The target was flagellar assembly factor FliW from Actinomycetes.

Target sequence: MSHEVSHGDPADFTGSASALTLVEFAEPIAGFPNEQIYTLSTIDDAGAFFSLRAAASPELRFILTPPALFFPQYAPKLDETLLSTIGAPDESDVLLFAILTVQKSISDATANLRAPIALCRSTGRAVQVVLDDESLSFREAIDR

Starting minibinder: GAEIVLSVRVVLPSGSTFEVYADEDGRLSVSEFYSDDEEDRRDFLEALRATKRAIREYYLPRR

All structures here are predictions, and every verdict on binding was computed from them rather than measured.

## Variant 1: E3D/I4Y/L48I/R56K

The binder mutations E3D/I4Y/L48I/R56K were predicted to be neutral for binding, so the starting design stayed as the reference. In the binder's helix, I48 lay against target L22 and I37 just as leucine had. Binder Y4 reached target A19 from a loop, while S29 lost target L20 and position 56 lost its faint touch on target T123. D3 made no lasting contact. These small gains and losses may have cancelled.

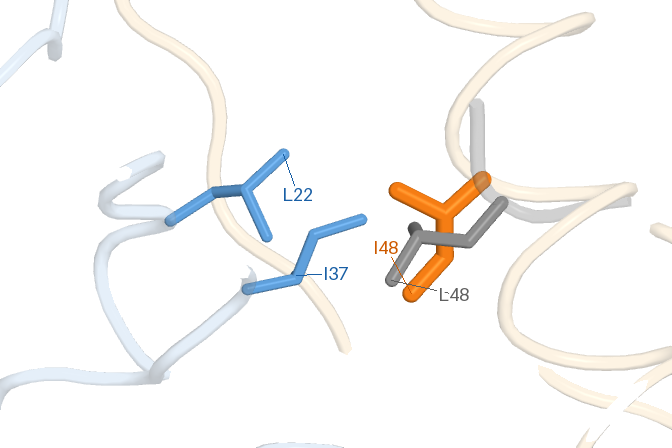
L48I beside target L22 and I37, with the old side chain in gray, the new one in orange and target residues in blue. Only one of the repeated predictions is pictured each time, with dashes for its possible hydrogen bonds; the text counts only contacts that most of the models share.

## Variant 2: Y21W

With Y21W, modelled binding dropped. Y21, on the binder's second strand, had rested against target A19. The tryptophan variant could not be placed reliably, so it is only a guess that the larger ring did not fit there.

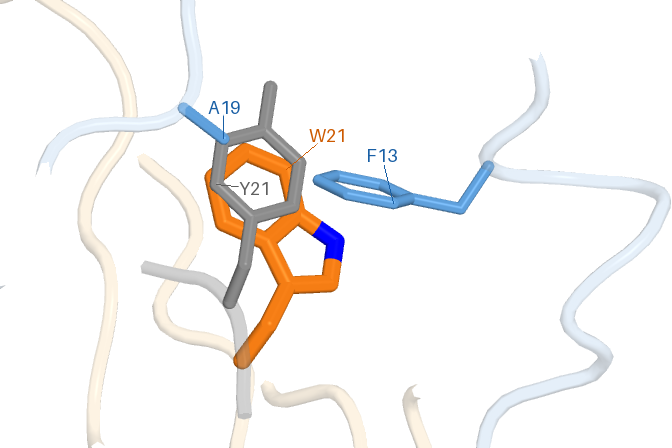
Y21W with target F13 and A19.

## Variant 3: L28N

For L28N, the prediction was a loss of affinity. L28, on the binder's third strand, had met target L22 through both a backbone hydrogen bond and side-chain packing. No dependable pose emerged with asparagine, whose polar amide is probably a poor partner for a leucine.

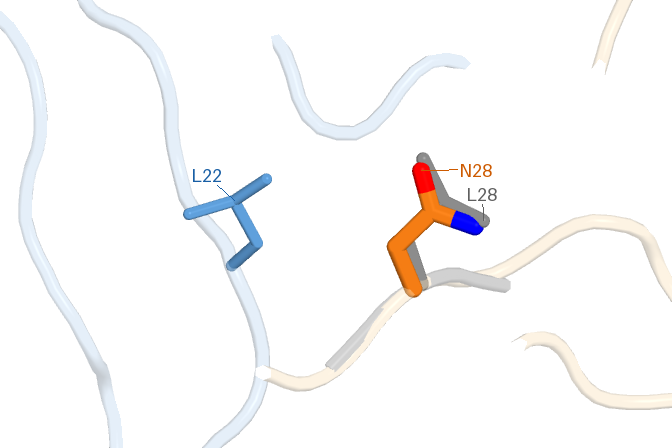
L28N laid onto the earlier design's pose, beside target L22.

## Variant 4: L45Y

In the model, L45Y appeared to compromise binding. L45 had sat on the binder's helix against target I37 and A56, a nonpolar surface well suited to leucine. Tyrosine may have been too bulky or too polar at its tip, but the variant's placement was too uncertain to tell.

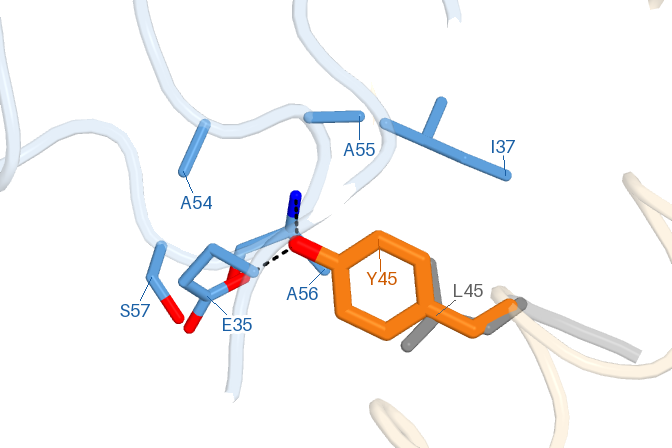
L45Y with target E35, I37, A54, A55, A56 and S57.

## Variant 5: V30M

V30M was predicted to be strongly stabilizing for binding and became the reference. Valine, on the binder's third strand, had offered only a backbone hydrogen bond to target L20. Methionine kept that bond and also reached target L22 and T39, suggesting that its long, flexible side chain filled space valine had left open. The binder also shifted, bringing its R27 against target F13 and taking its S29 off target L20.

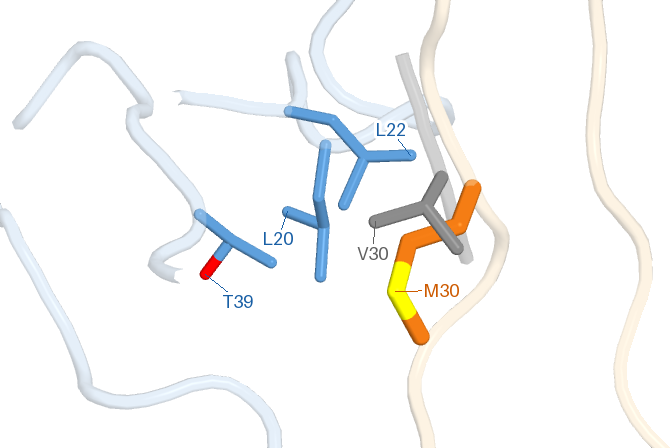
V30M with target L20, L22 and T39.

## Variant 6: S7R/K52I

Modelled binding rose with S7R/K52I, and both mutations joined the reference. On the binder's helix, K52 had leaned on target L22 and formed a salt bridge with target E24. Isoleucine packed against both, and binder R56 took over the bridge, while binder E32 and R41 let go of target L20 and A56, respectively. Position 7, on the first strand, had no persistent contact before or after. Nonpolar packing at 52 with the charge pairing preserved is a plausible explanation, though neither mutation was tested alone.

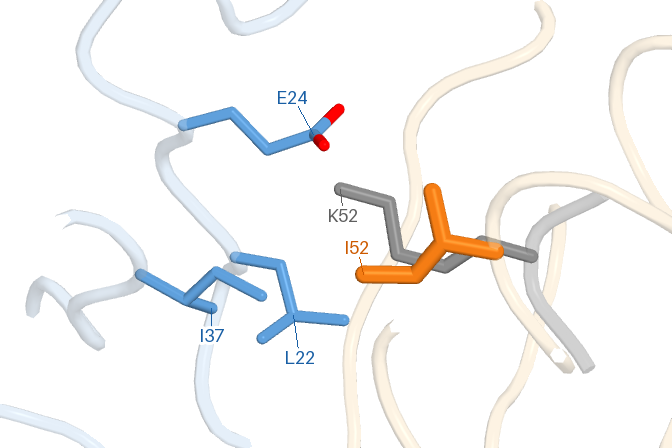
K52I with target L22, E24 and I37.

## Variant 7: G1T

G1T appeared neutral in the predictions and was not kept. Neither glycine nor threonine at the binder's N-terminus engaged the target consistently. Binder E32 regained its contact with target L20, without evident benefit.

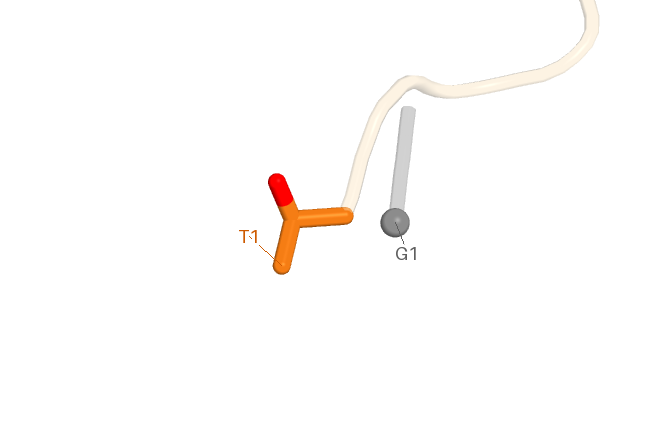
G1T with the old binder laid onto the new pose and no target residue near enough to draw.

## Variant 8: L28Y/R56T

The prediction for L28Y/R56T was a large loss of affinity. Binder Y28 retained the backbone bond and packing with target L22. T56, however, lost arginine's salt bridge to target E24 and its hydrogen bond to the backbone of target T123. The binder moved, its I52 leaving target E24 and its R27 bonding to the backbone of target R121. Threonine lacks arginine's reach and charge, which may explain the loss, but the bulkier ring at 28 could have contributed.

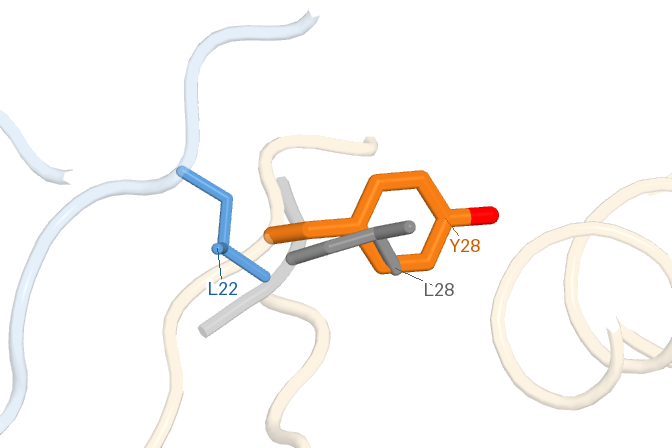
L28Y beside target L22.

## Variant 9: G1T/D40E/Y58N/P61A

G1T/D40E/Y58N/P61A was computed to stabilize binding, and this variant became the reference. None of these binder positions held a stable target contact before or after. The pose shifted and binder E32 returned to target L20, but that contact had also appeared with the neutral G1T, so the contacts do not explain the gain. Positions 40, 58 and 61 lie in the helix, and an indirect effect on its shape is possible.

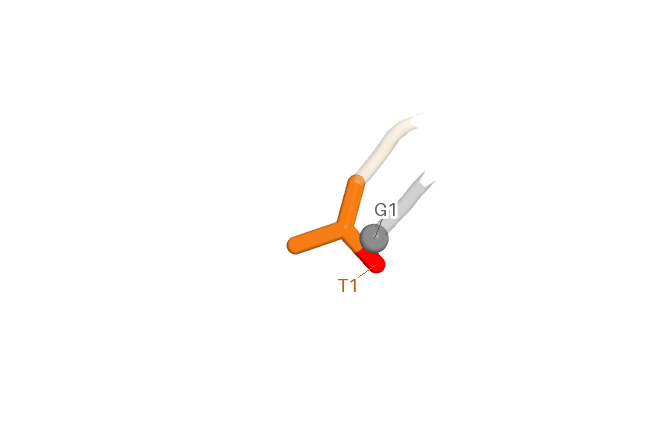
G1T, with no target residue close enough to show.

## Variant 10: R9Y/I52V

With R9Y/I52V, modelled binding fell sharply. In the reference, binder I52 nestled against target L22 and I37, whereas the shorter valine only grazed target L22 and E24. Position 9, on the binder's first strand, made no sustained contact as either residue. Lost packing at 52 seems the likelier cause, although an effect of R9Y on the fold cannot be excluded.

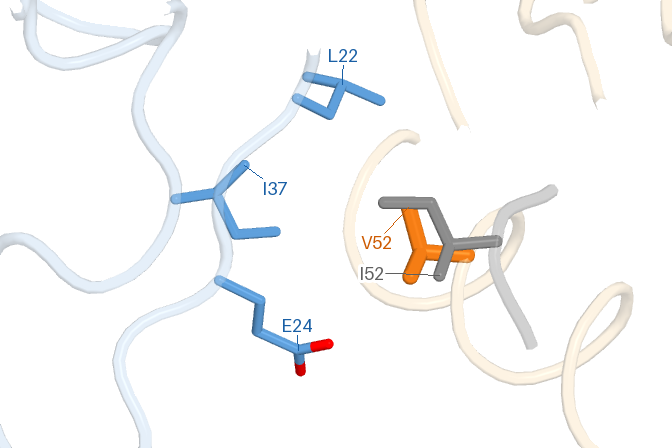
I52V with target L22, E24 and I37.

## Variant 11: T1G/R7S/L28I/M30V

For T1G/R7S/L28I/M30V, the predicted outcome was much weaker affinity. Binder V30 kept the backbone bond to target L20 but gave up methionine's packing against target L22 and T39. Binder I28 preserved leucine's contacts, S7 brushed target V5, and G1 stayed unengaged. As the pose shifted, binder R41 lost a salt bridge to target E59 and L48 came off target L22. The result fits the value of methionine seen with V30M, without isolating it.

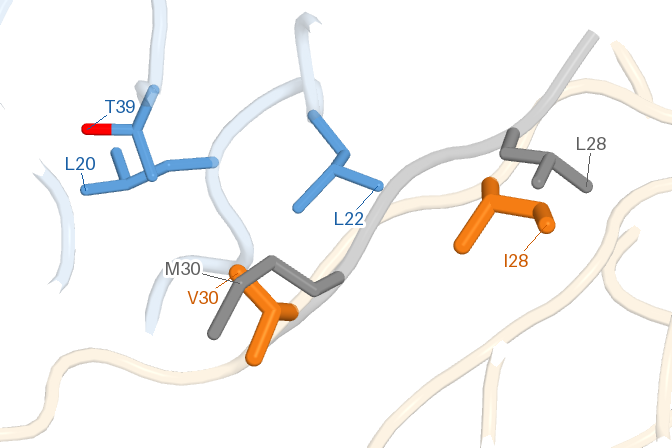
M30V and L28I with target L20, L22 and T39.

## Variant 12: S31D/E32D

S31D/E32D appeared to compromise predicted binding severely. In this binder loop, D31 lost serine's glancing contact with target L20, while D32 stayed against L20 and added a salt bridge to target R53. Elsewhere, the bridge between binder R41 and target E59 disappeared. That exchange does not readily explain so large a drop; perhaps adjacent aspartates disturbed the loop or were costly to strip of water.

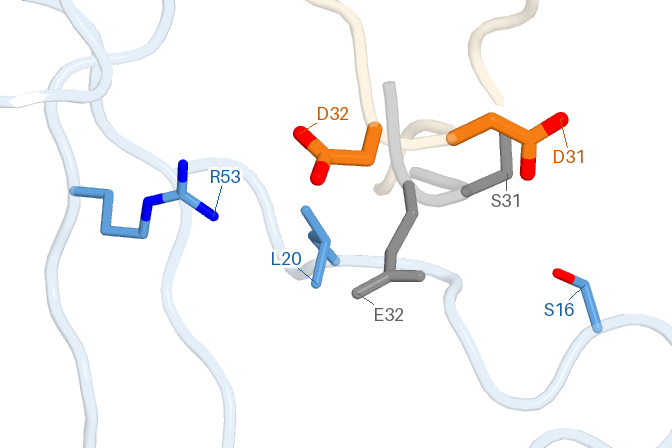
E32D and S31D with target S16, L20 and R53.

## Variant 13: L28P/M30V

The computed verdict on L28P/M30V was strongly destabilizing for binding. Both binder positions had been hydrogen-bonded to the target's backbone, 28 to L22 and 30 to L20, and the variant gave no trustworthy pose. Proline lacks an amide hydrogen and probably disrupted this strand pairing, while valine presumably forfeited methionine's reach again.

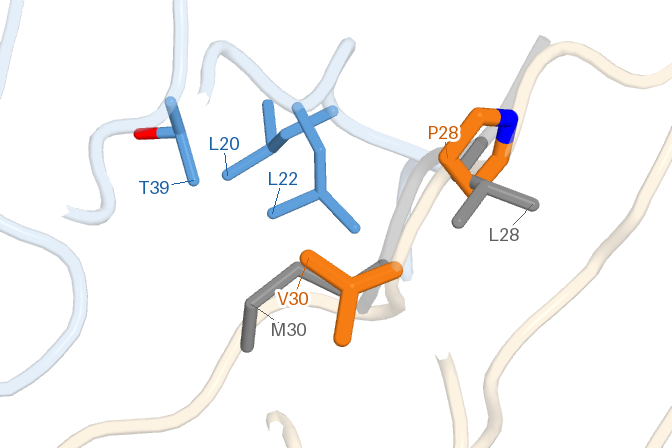
M30V and L28P with target L20, L22 and T39.

## Variant 14: S29V/S31V/L45V/I52Y

Modelled binding dropped steeply with S29V/S31V/L45V/I52Y. In the reference, binder S29 met target A19, S31 skimmed target L20, L45 touched target A56, and I52 covered target L22 and I37. The variant's placement was uncertain, leaving no new contacts to read. Crowding by tyrosine or valine's poor fit to a helix might have mattered, but no single mutation can be blamed.

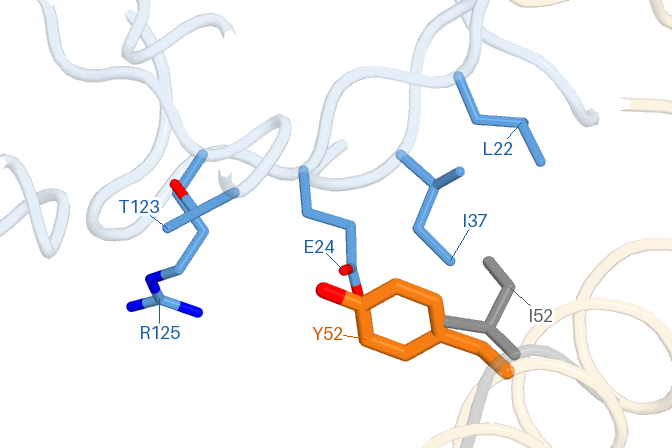
I52Y laid onto the earlier design's pose, with target L22, E24, I37, T123 and R125.

## Variant 15: S29Y/S31Y

S29Y/S31Y brought a predicted loss of affinity. Binder position 29 traded target A19 for L20 and T21, and position 31 went from lightly touching target L20 to lying against S18 and A19. The binder shifted, and its Y34 lost target P58. The rings may have made their new contacts at the expense of a better overall fit.

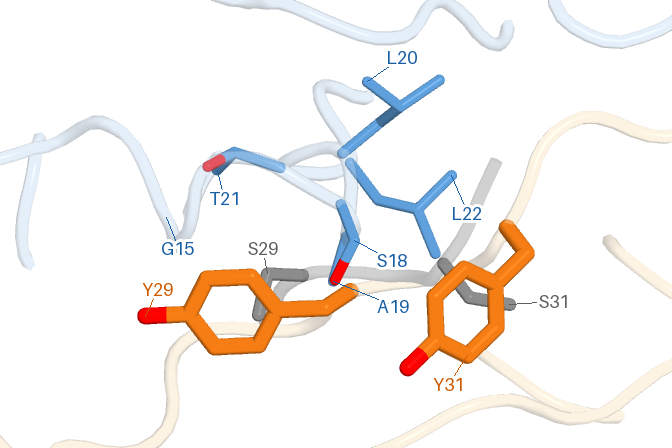
S29Y and S31Y with target G15, S18, A19, L20, T21 and L22.

## Variant 16: M30F/I52L

In the model, M30F/I52L appeared to weaken binding greatly. Binder M30 and I52 had both pressed on target L22, also reaching target T39 and I37, respectively. The replacements were still hydrophobic, yet no convincing pose resulted. This suggests that shape matters here, though the rigid ring at 30 and the altered branching at 52 were not tested separately.

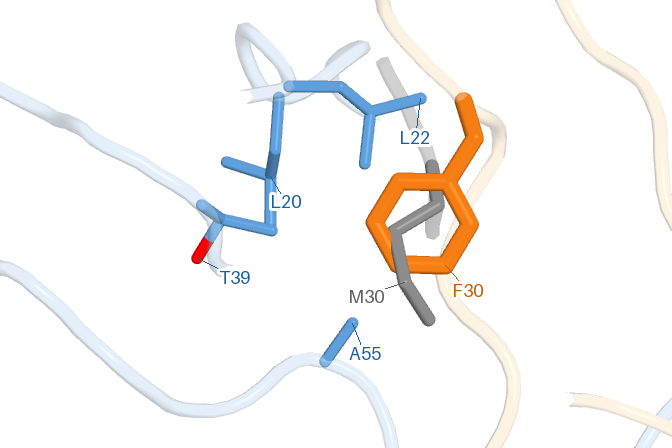
M30F with target L20, L22, T39 and A55.

## The overall best and what the target wants

The best design was variant 9, carrying V30M, S7R/K52I and G1T/D40E/Y58N/P61A. It was predicted to bind far better than the start, with a confidently modelled interface.

Final sequence: TAEIVLRVRVVLPSGSTFEVYADEDGRLSMSEFYSDDEEERRDFLEALRATIRAIRENYLARR

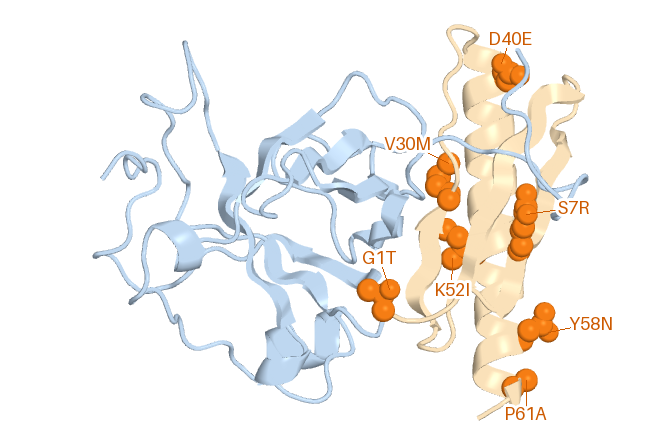
The final complex, with the target in pale blue, the binder in pale orange and side chains that differ from the start as orange spheres.

The predictions favor a binder strand that pairs through its backbone at positions 28 and 30 with target L22 and L20, with nonpolar side chains gathered around target L22. Methionine at binder position 30, which also reaches target T39, has the clearest support, since it improved predicted binding on its own. Leucine at 28 and 48 and isoleucine at 52 complete that cluster, with 48 and 52 extending it to target I37.

Around this core, the favored design sets binder Y21 and a small S29 against target A19, E32 against target L20, Y34 against target P58, and F44 and L45 against target A56. Long, positive side chains on the binder's helix meet the target's acids, R56 pairing with target E24 and R41 with target E59.

The predictions disfavor asparagine at binder position 28, tryptophan at 21, tyrosine at 45 and valine at 30. On the less direct evidence of combined mutations, they also argue against proline at 28, phenylalanine at 30, valine, leucine or tyrosine at 52, threonine at 56, paired aspartates at 31 and 32, and paired tyrosines at 29 and 31. Above all, they favor intact strand pairing and nonpolar side chains of suitable length and shape around target L22.